Biochemist: The target is the LuxR-type helix-turn-helix domain of DevR/DosR, a transcriptional activator from Mycobacterium tuberculosis.

Target: KQDPLSGLTDQERTLLGLLSEGLTNKQIADRMFLAEKTVKNYVSRLLAKLGMERRTQAAVFATELK

Starting antibody Fv: VH: QVQLVQSGAEVKKPGASVKVSCKAFGYTFTRYYMHWVRQAPGQGLEWVGWINPYNGGARYAQKFQGRVTMTRDTSISTAYMELSRLRSDDTAVYYCARDIDYFGIYGFAYWGQGTMVTVSS VL: DIQMTQSPSSVSASVGDRVTIACQASQSVINFLNWYQQRPGKAPQLLIYKASNLQSGVPSRFSGSGSGTDFTLTINSLQPEDFATYYCQQSLKGPLTFGGGTKLEIK

The two are predicted to dock like this:
Amino acid sequence: KQDPLSGLTDQERTLLGLLSEGLTNKQIADRMFLAEKTVKNYVSRLLAKLGMERRTQAAVFATELK
Amino acid sequence: QVQLVQSGAEVKKPGASVKVSCKAFGYTFTRYYMHWVRQAPGQGLEWVGWINPYNGGARYAQKFQGRVTMTRDTSISTAYMELSRLRSDDTAVYYCARDIDYFGIYGFAYWGQGTMVTVSS
Amino acid sequence: DIQMTQSPSSVSASVGDRVTIACQASQSVINFLNWYQQRPGKAPQLLIYKASNLQSGVPSRFSGSGSGTDFTLTINSLQPEDFATYYCQQSLKGPLTFGGGTKLEIK
């Protein structure tokens, strides 16, 4: 009914999808045209936004949305 | 039903610009990336770029950088691709295509019917 | 850019045959490899995504396999409607790139 991801930017949506596929920060950086350091920061901010401590929690969350 | 309906065929002279539209039906337009893919007569498929209709952010293949602009109008669920400084080798069918899911990292599940753009002197 | 190479460029086969089409990436795409079918005069249609997942509505005679750099599309019992050109496409790294296509002719 309400989009549970409505507060995410397009980059955060893509990032979340890539995390669900088990990609490394380097692989994500290559896909998104970003520096690896930028991806690391984005992962941290995404986790904080989702209220999660570990990237695996975000990956499981994204998988359940599929 | 998800449907992408494109604007009609165009005939242009070298040096001109063309703007192709793609109107989306049957889904929340802003939730999915929109891709543009072209196919020259008798040739294969070539990715031109993509746009995120939510915020208007777009990325282009390097070959088209500086000549292509992708935009959208969310009020009418329509994406646009404009290609400028046209050359004869820009003659192709241009397709819009929607990503399969919300995350935008898989294949293109839905395609428009294609728009033939012919560039001739 | 990741180059995608398809082989063969064309194949001629009979109804009922098993046909395989190969796709090779210039560097690993993991499993981010999709297959499309394009019938003459029509837009492409997604067959397989993530190397082996069959898109909704696609007959089970189509299957995909492979990972890394080497991928295969298989049609196990060729039907007359399978006359088309088939494209692989990687979605791991931008720009997204397609193979050159394989034209399947049915006798």
């Amino acid at each position: 009914k309400q989009d549970p991801l409505s507060g995410l930017t397009d980059q955060e949506r893509t990032l979340l999808g890539l995390l669900s596929e088990g990609l490394t920060n380097k692989q994500i950086a290559d896909r998104m045209f970003l520096a690896e350091k930028t991806v690391k920061n984005y992962v941290s901010r995404l986790l904080a936004k989702l209220g999660m401590e570990r990237r695996t929690q975000a990956a499981v969350f994204a998988t359940e949305l599929k | 039903q998800v449907q992408l309906v494109q604007s009609g065929a165009e005939v242009k002279k070298p040096g001109a610009s063309v703007k192709v539209s793609c109107k989306a039906f049957g889904y929340t337009f802003t939730r999915y990336y929109m891709h543009w893919v072209r196919q020259a007569p008798g040739q294969g498929l070539e990715w031109v770029g993509w746009i995120n209709p939510y915020n208007g952010g777009a990325r282009y293949a390097q070959k088209f950088q500086g000549r292509v602009t992708m935009t959208r109008d969310t009020s009418i669920s329509t994406a646009y691709m404009e290609l400028s400084r046209l050359r004869s080798d820009d003659t192709a069918v241009y397709y819009c295509a929607r990503d399969i899911d919300y995350f935008g990292i898989y294949g293109f599940a839905y395609w428009g019917q294609g728009t033939m753009v012919t560039v001739s002197s | 850019d990741i180059q995608m190479t398809q082989s063969p460029s064309s194949v001629s086969a009979s109804v009922g045959d098993r046909v395989t089409i190969a796709c090779q990436a210039s560097q690993s795409v993991i499993n981010f490899l999709n297959w499309y079918q394009q019938r003459p005069g029509k837009a492409p249609q997604l067959l397989i995504y993530k190397a082996s997942n069959l898109q909704s509505g696609v007959p089970s005679r189509f299957s995909g396999s492979g990972s890394g750099t080497d991928f295969t599309l298989t049609i196990n019992s060729l039907q007359p409607e399978d006359f088309a050109t088939y494209y692989c496409q990687q979605s791991l790294k931008g720009p997204l790139t397609f193979g050159g296509g394989t034209k399947l002719e049915i006798k």

Where is the site?

Structural biologist: It spans helices and neighbouring loops, mixing charged target residues (Asp10, Arg13, Glu21, Arg31, Lys66) with hydrophobic ones (Leu5, Leu23, Phe33). Numbering runs sequentially along each chain, not by an antibody scheme. Every structure and outcome here is computed, and none is measured.

Biochemist: Would you expect heavy Y102D with light S91E to destabilise the complex?

Structural biologist: Heavy Tyr102 lies against target Leu5 and Arg13, hydrogen-bonding to the Leu5 backbone; light Ser91's backbone bonds to target Arg31. Yes, the complex is predicted to be greatly destabilised. No reliable pose emerges, and the two replacements' effects cannot be separated.

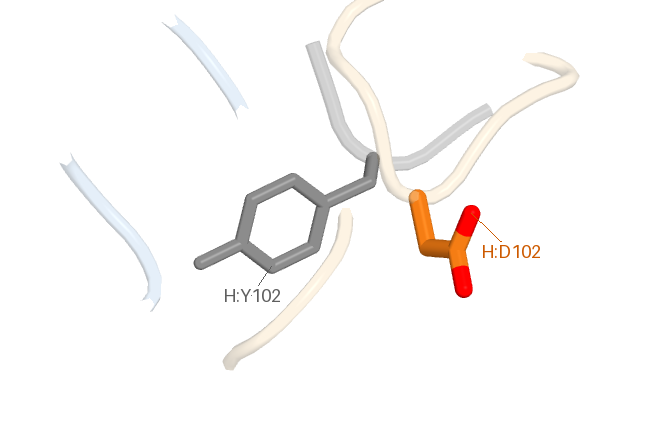
Heavy Y102D, with the old binder overlaid on the new pose, shows the old side chain in gray and the new in orange, with no target residues (blue elsewhere) in range. These views use one predicted model apiece and draw its polar contacts as dashes; the text counts only contacts that most of the models share.

Biochemist: Tell me plainly whether heavy D99L helps or harms binding.

Structural biologist: Heavy Asp99, in CDR-H3, has no consistent target contact. The replacement harms predicted binding. The pose is uncertain, and the contacts offer no explanation.

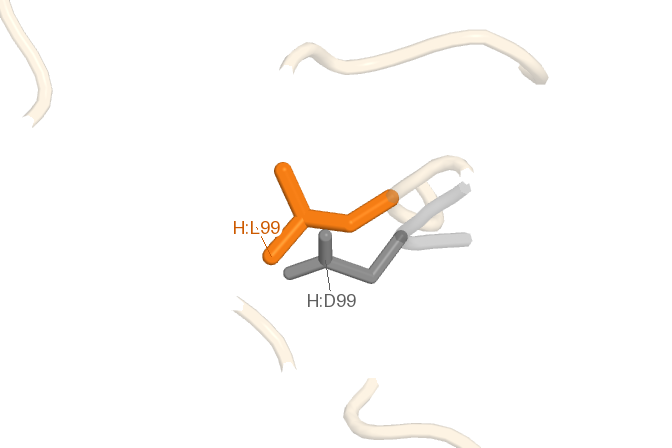
Heavy D99L, with no target residue near enough to draw.

Biochemist: What consequence does heavy Y102W have?

Structural biologist: This is the CDR-H3 tyrosine against target Leu5 and Arg13. Modelled binding becomes weaker, with no dependable pose. The bulkier indole may fit poorly in this version of the interface.

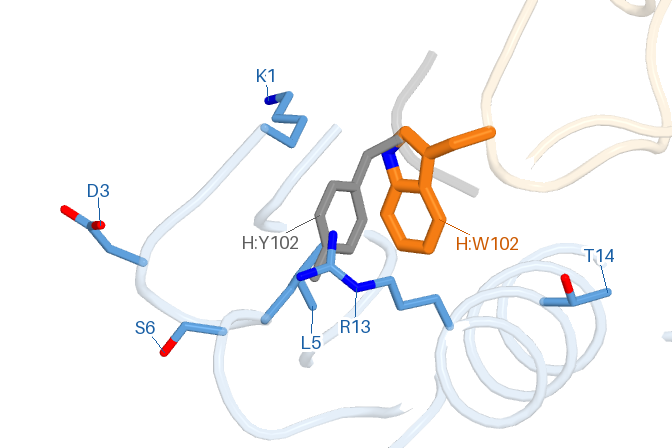
Heavy Y102W with target Asp3, Leu5, Arg13 and their neighbours.

Biochemist: Does heavy N52H make the binder stickier?

Structural biologist: Heavy Asn52, in CDR-H2, touches and hydrogen-bonds to target Asp10. No, the variant is predicted to be less sticky. Its placement is uncertain, but a ring may be too large here.

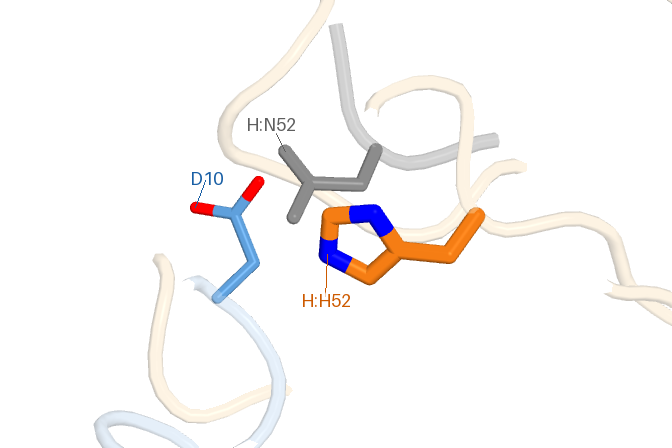
Heavy N52H with target Asp10.

Biochemist: Is the light G94Q variant predicted to bind more strongly?

Structural biologist: Light Gly94, in CDR-L3, grazes target Asp30, Arg31 and Phe33. No, the prediction is comparable to the incumbent's, so glycine stays. Glutamine finds no lasting partner, and the pose shifts. Heavy Tyr33 gains hydrogen bonds to target Asp10 and Arg13, while heavy Trp50 and Gly104 lose target Arg31, perhaps an even trade.

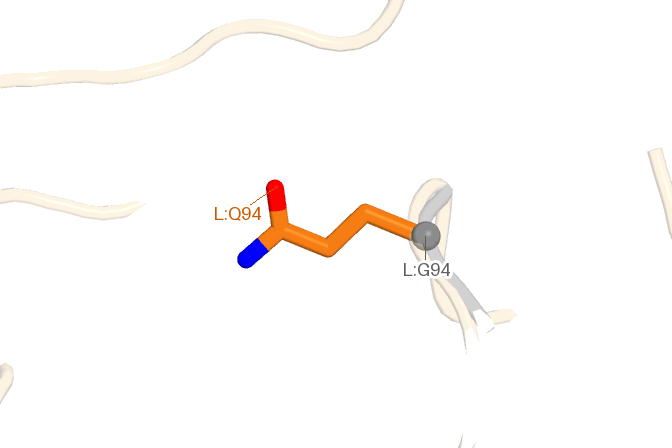
Light G94Q, with the old binder overlaid on the new pose and no target residue in range.

Biochemist: Would you expect heavy R31G to destabilise the complex?

Structural biologist: Heavy Arg31, in CDR-H1, bonds through its backbone to target Arg13, despite their like charges. Yes, destabilisation is predicted, and the pose is unresolved. Glycine removes the repulsion but may leave the loop too flexible.

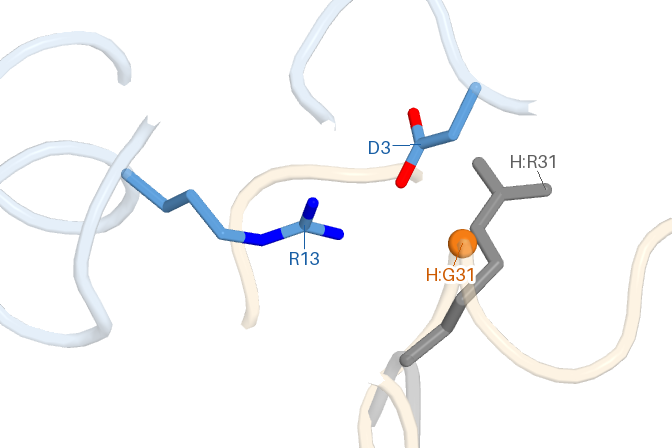
Heavy R31G with target Asp3 and Arg13.

Biochemist: Does heavy N52D help or harm?

Structural biologist: This is again the asparagine bonded to target Asp10. The replacement helps slightly in the prediction, and this variant becomes the incumbent. Aspartate still touches Asp10, though it loses the hydrogen bond and brings like charges together. New packing may compensate: heavy Arg31, Trp50 and Tyr54 meet target Arg13, Phe33 and Thr9, respectively. Unlike histidine, aspartate also preserves asparagine's size.

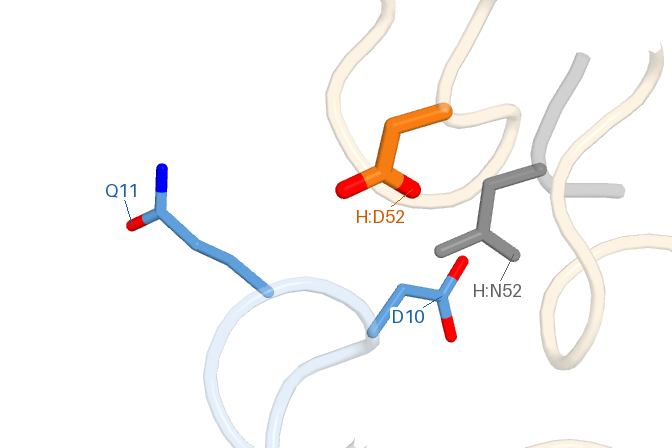
Heavy N52D with target Asp10 and Gln11.

Biochemist: What does heavy Y106W do to binding?

Structural biologist: Heavy Tyr106, in CDR-H3, rests against target Glu21 and Lys66 and hydrogen-bonds to both. Predicted binding becomes much weaker, without a trustworthy pose. Tryptophan probably cannot stand in for a hydroxyl that both donates and accepts hydrogen bonds.

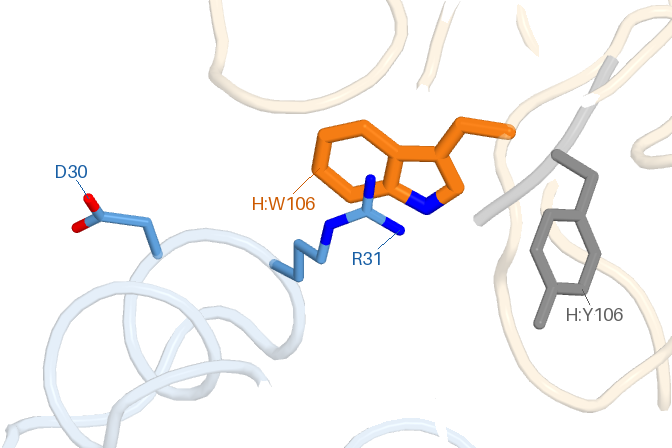
Heavy Y106W, with the old binder overlaid on the new pose, and target Asp30 and Arg31.

Biochemist: Should the light K50H variant bind worse than the incumbent?

Structural biologist: Light Lys50, in CDR-L2, forms a salt bridge with target Glu21 but sits near target Lys66. No, it is predicted to bind far better, and becomes the incumbent. Histidine only brushes Glu21, which gains heavy Ile105 as a neighbour and loses heavy Tyr106. A mostly neutral side chain plausibly relieves repulsion from Lys66, outweighing the lost salt bridge.

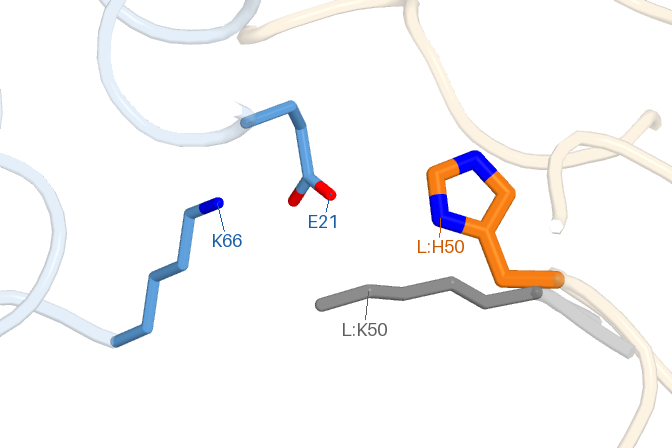
Light K50H with target Glu21 and Lys66.

Biochemist: Does heavy Y102W make this incumbent stickier?

Structural biologist: Heavy Tyr102 now hydrogen-bonds to target Asp3 and lies against Asp3, Leu5 and Arg13. No, it is modelled as about equally sticky, so tyrosine stays. Tryptophan loses Asp3 but keeps the other packing, which may suffice. The same replacement can cost more in one background than another.

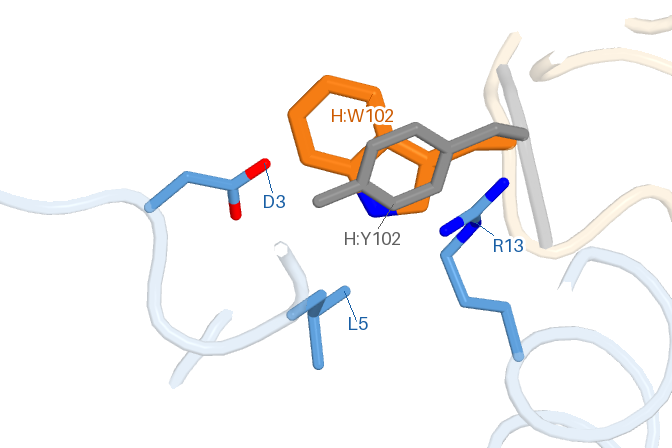
Heavy Y102W with target Asp3, Leu5 and Arg13.

Biochemist: Is the heavy F103Q variant predicted to bind more strongly?

Structural biologist: Heavy Phe103, in CDR-H3, covers target Leu5 and Gly17, and its backbone bonds to Thr14. No, computed binding is far weaker, with no settled pose. Glycine leaves an open patch on the target helix, which probably suits a flat hydrophobic ring better than a polar amide.

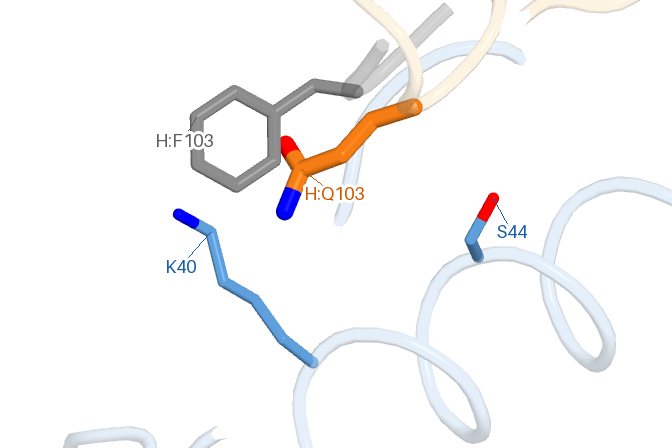
Heavy F103Q, with the old binder overlaid on the new pose, and target Lys40 and Ser44.

Biochemist: Would you expect heavy R59M to destabilise the complex?

Structural biologist: Heavy Arg59, in CDR-H2, leans on target Phe33 and hydrogen-bonds to its backbone. Yes, severe destabilisation is predicted. Methionine keeps the packing but loses the bond, while light Gly94 and Leu96 lose contacts with target Asp30 and Arg31. Arginine's polar tip may anchor this edge of the interface.

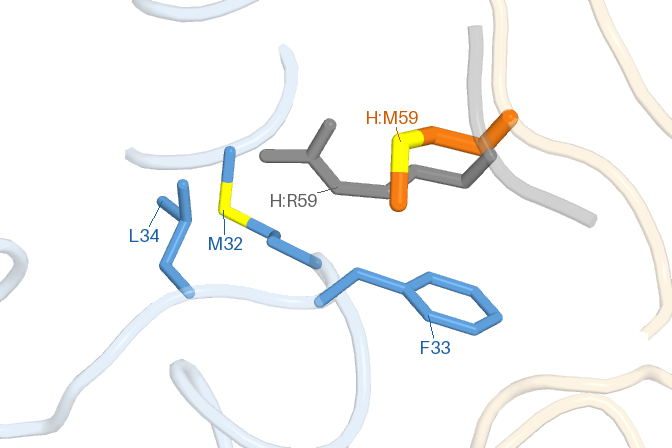
Heavy R59M with target Met32, Phe33 and Leu34.

Biochemist: Plainly, does heavy Y106W help or harm with light His50 present?

Structural biologist: Heavy Tyr106 now just hydrogen-bonds to target Lys66. The replacement again harms predicted binding greatly, leaving the pose uncertain. Losses in both backgrounds suggest that the hydroxyl or the smaller ring matters.

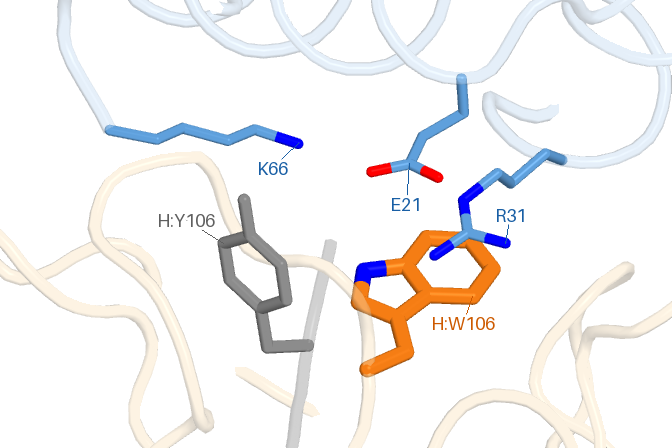
Heavy Y106W with target Glu21, Arg31 and Lys66.

Biochemist: What consequence does heavy D99L together with light I30K have?

Structural biologist: Heavy Asp99 still lacks a steady target partner; light Ile30, in CDR-L1, skims target Leu23 and Gln27. Predicted binding becomes much stronger, and both replacements enter the incumbent. The leucine only grazes target Arg31, while the lysine lies along Leu23 and hydrogen-bonds to the Glu21 backbone. Heavy Arg31 also gains a salt bridge to target Asp10. Lysine's hydrocarbon stem and charged tip seem well suited, but neither replacement can take sole credit: D99L alone fares worse in the starting background, and I30K never appears alone.

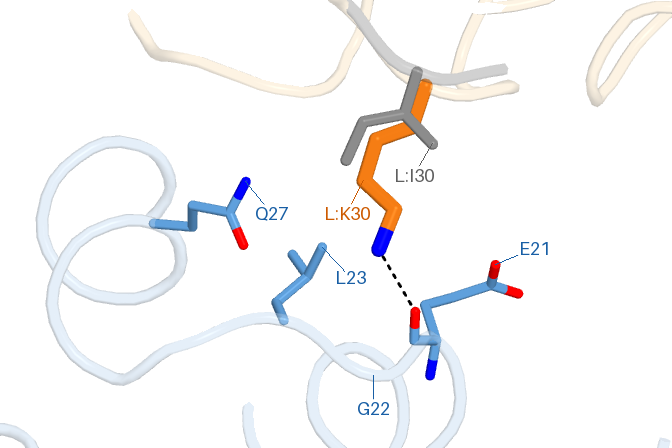
Light I30K with target Glu21, Gly22, Leu23 and Gln27.

Biochemist: Should the heavy R31E variant bind worse than the incumbent?

Structural biologist: Heavy Arg31 now pairs with target Asp10 and bonds to the Leu5 and Leu8 backbones, keeping its own backbone bond to Arg13. Yes, it is predicted to bind far worse, with no convincing pose. Glutamate cannot donate those side-chain hydrogen bonds and probably repels Asp10.

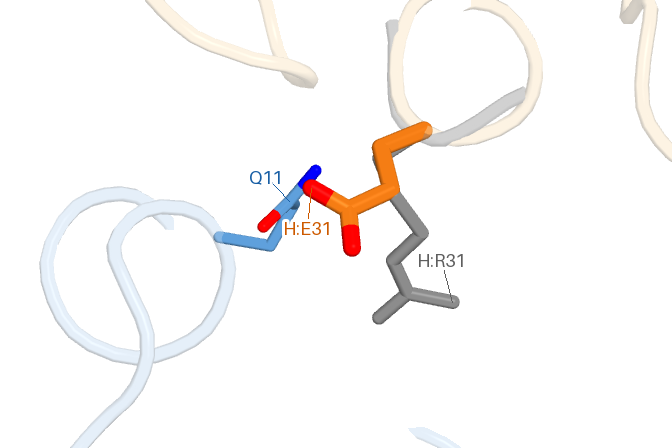
Heavy R31E, with the old binder overlaid on the new pose, and target Gln11.

Biochemist: Which design comes out best overall?

Structural biologist: The one carrying heavy N52D and D99L with light I30K and K50H. It has a confidently modelled interface and is predicted to bind far better than the start.

Final design: VH: QVQLVQSGAEVKKPGASVKVSCKAFGYTFTRYYMHWVRQAPGQGLEWVGWIDPYNGGARYAQKFQGRVTMTRDTSISTAYMELSRLRSDDTAVYYCARLIDYFGIYGFAYWGQGTMVTVSS VL: DIQMTQSPSSVSASVGDRVTIACQASQSVKNFLNWYQQRPGKAPQLLIYHASNLQSGVPSRFSGSGSGTDFTLTINSLQPEDFATYYCQQSLKGPLTFGGGTKLEIK

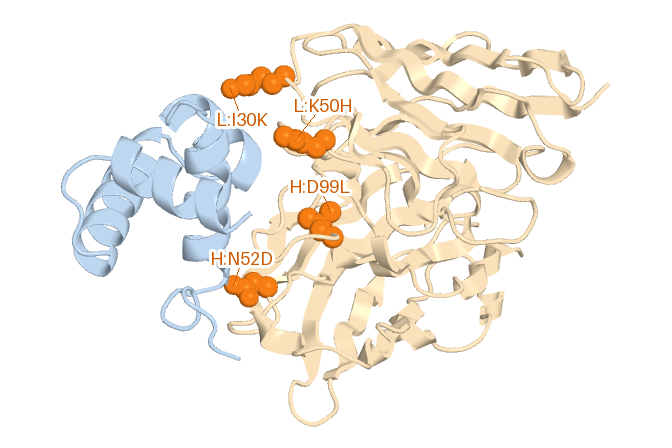
The whole final complex, with the target pale blue, the binder pale orange and the changed side chains as orange spheres.

Biochemist: What does this target want from a binder?

Structural biologist: The predictions favor an aromatic CDR-H3: heavy Tyr102 against target Leu5 and Arg13, heavy Phe103 over target Gly17, and heavy Tyr106 bonding to target Glu21 and Lys66. They favor arginine at heavy 31, for target Asp10 and nearby backbone, and at heavy 59, for the target Phe33 backbone. Compact aspartate has a slight edge at heavy 52, histidine far outperforms lysine at light 50, and light Lys30 with heavy Leu99 is favored as a pair.

They argue against glycine or glutamate at heavy 31, histidine at heavy 52, methionine at heavy 59, glutamine at heavy 103 and tryptophan at heavy 106; tryptophan at heavy 102 is at best neutral. Because opposite charges sit close together on this target, they suggest judging each charged side chain by all its neighbours, including those beside its salt-bridge partner.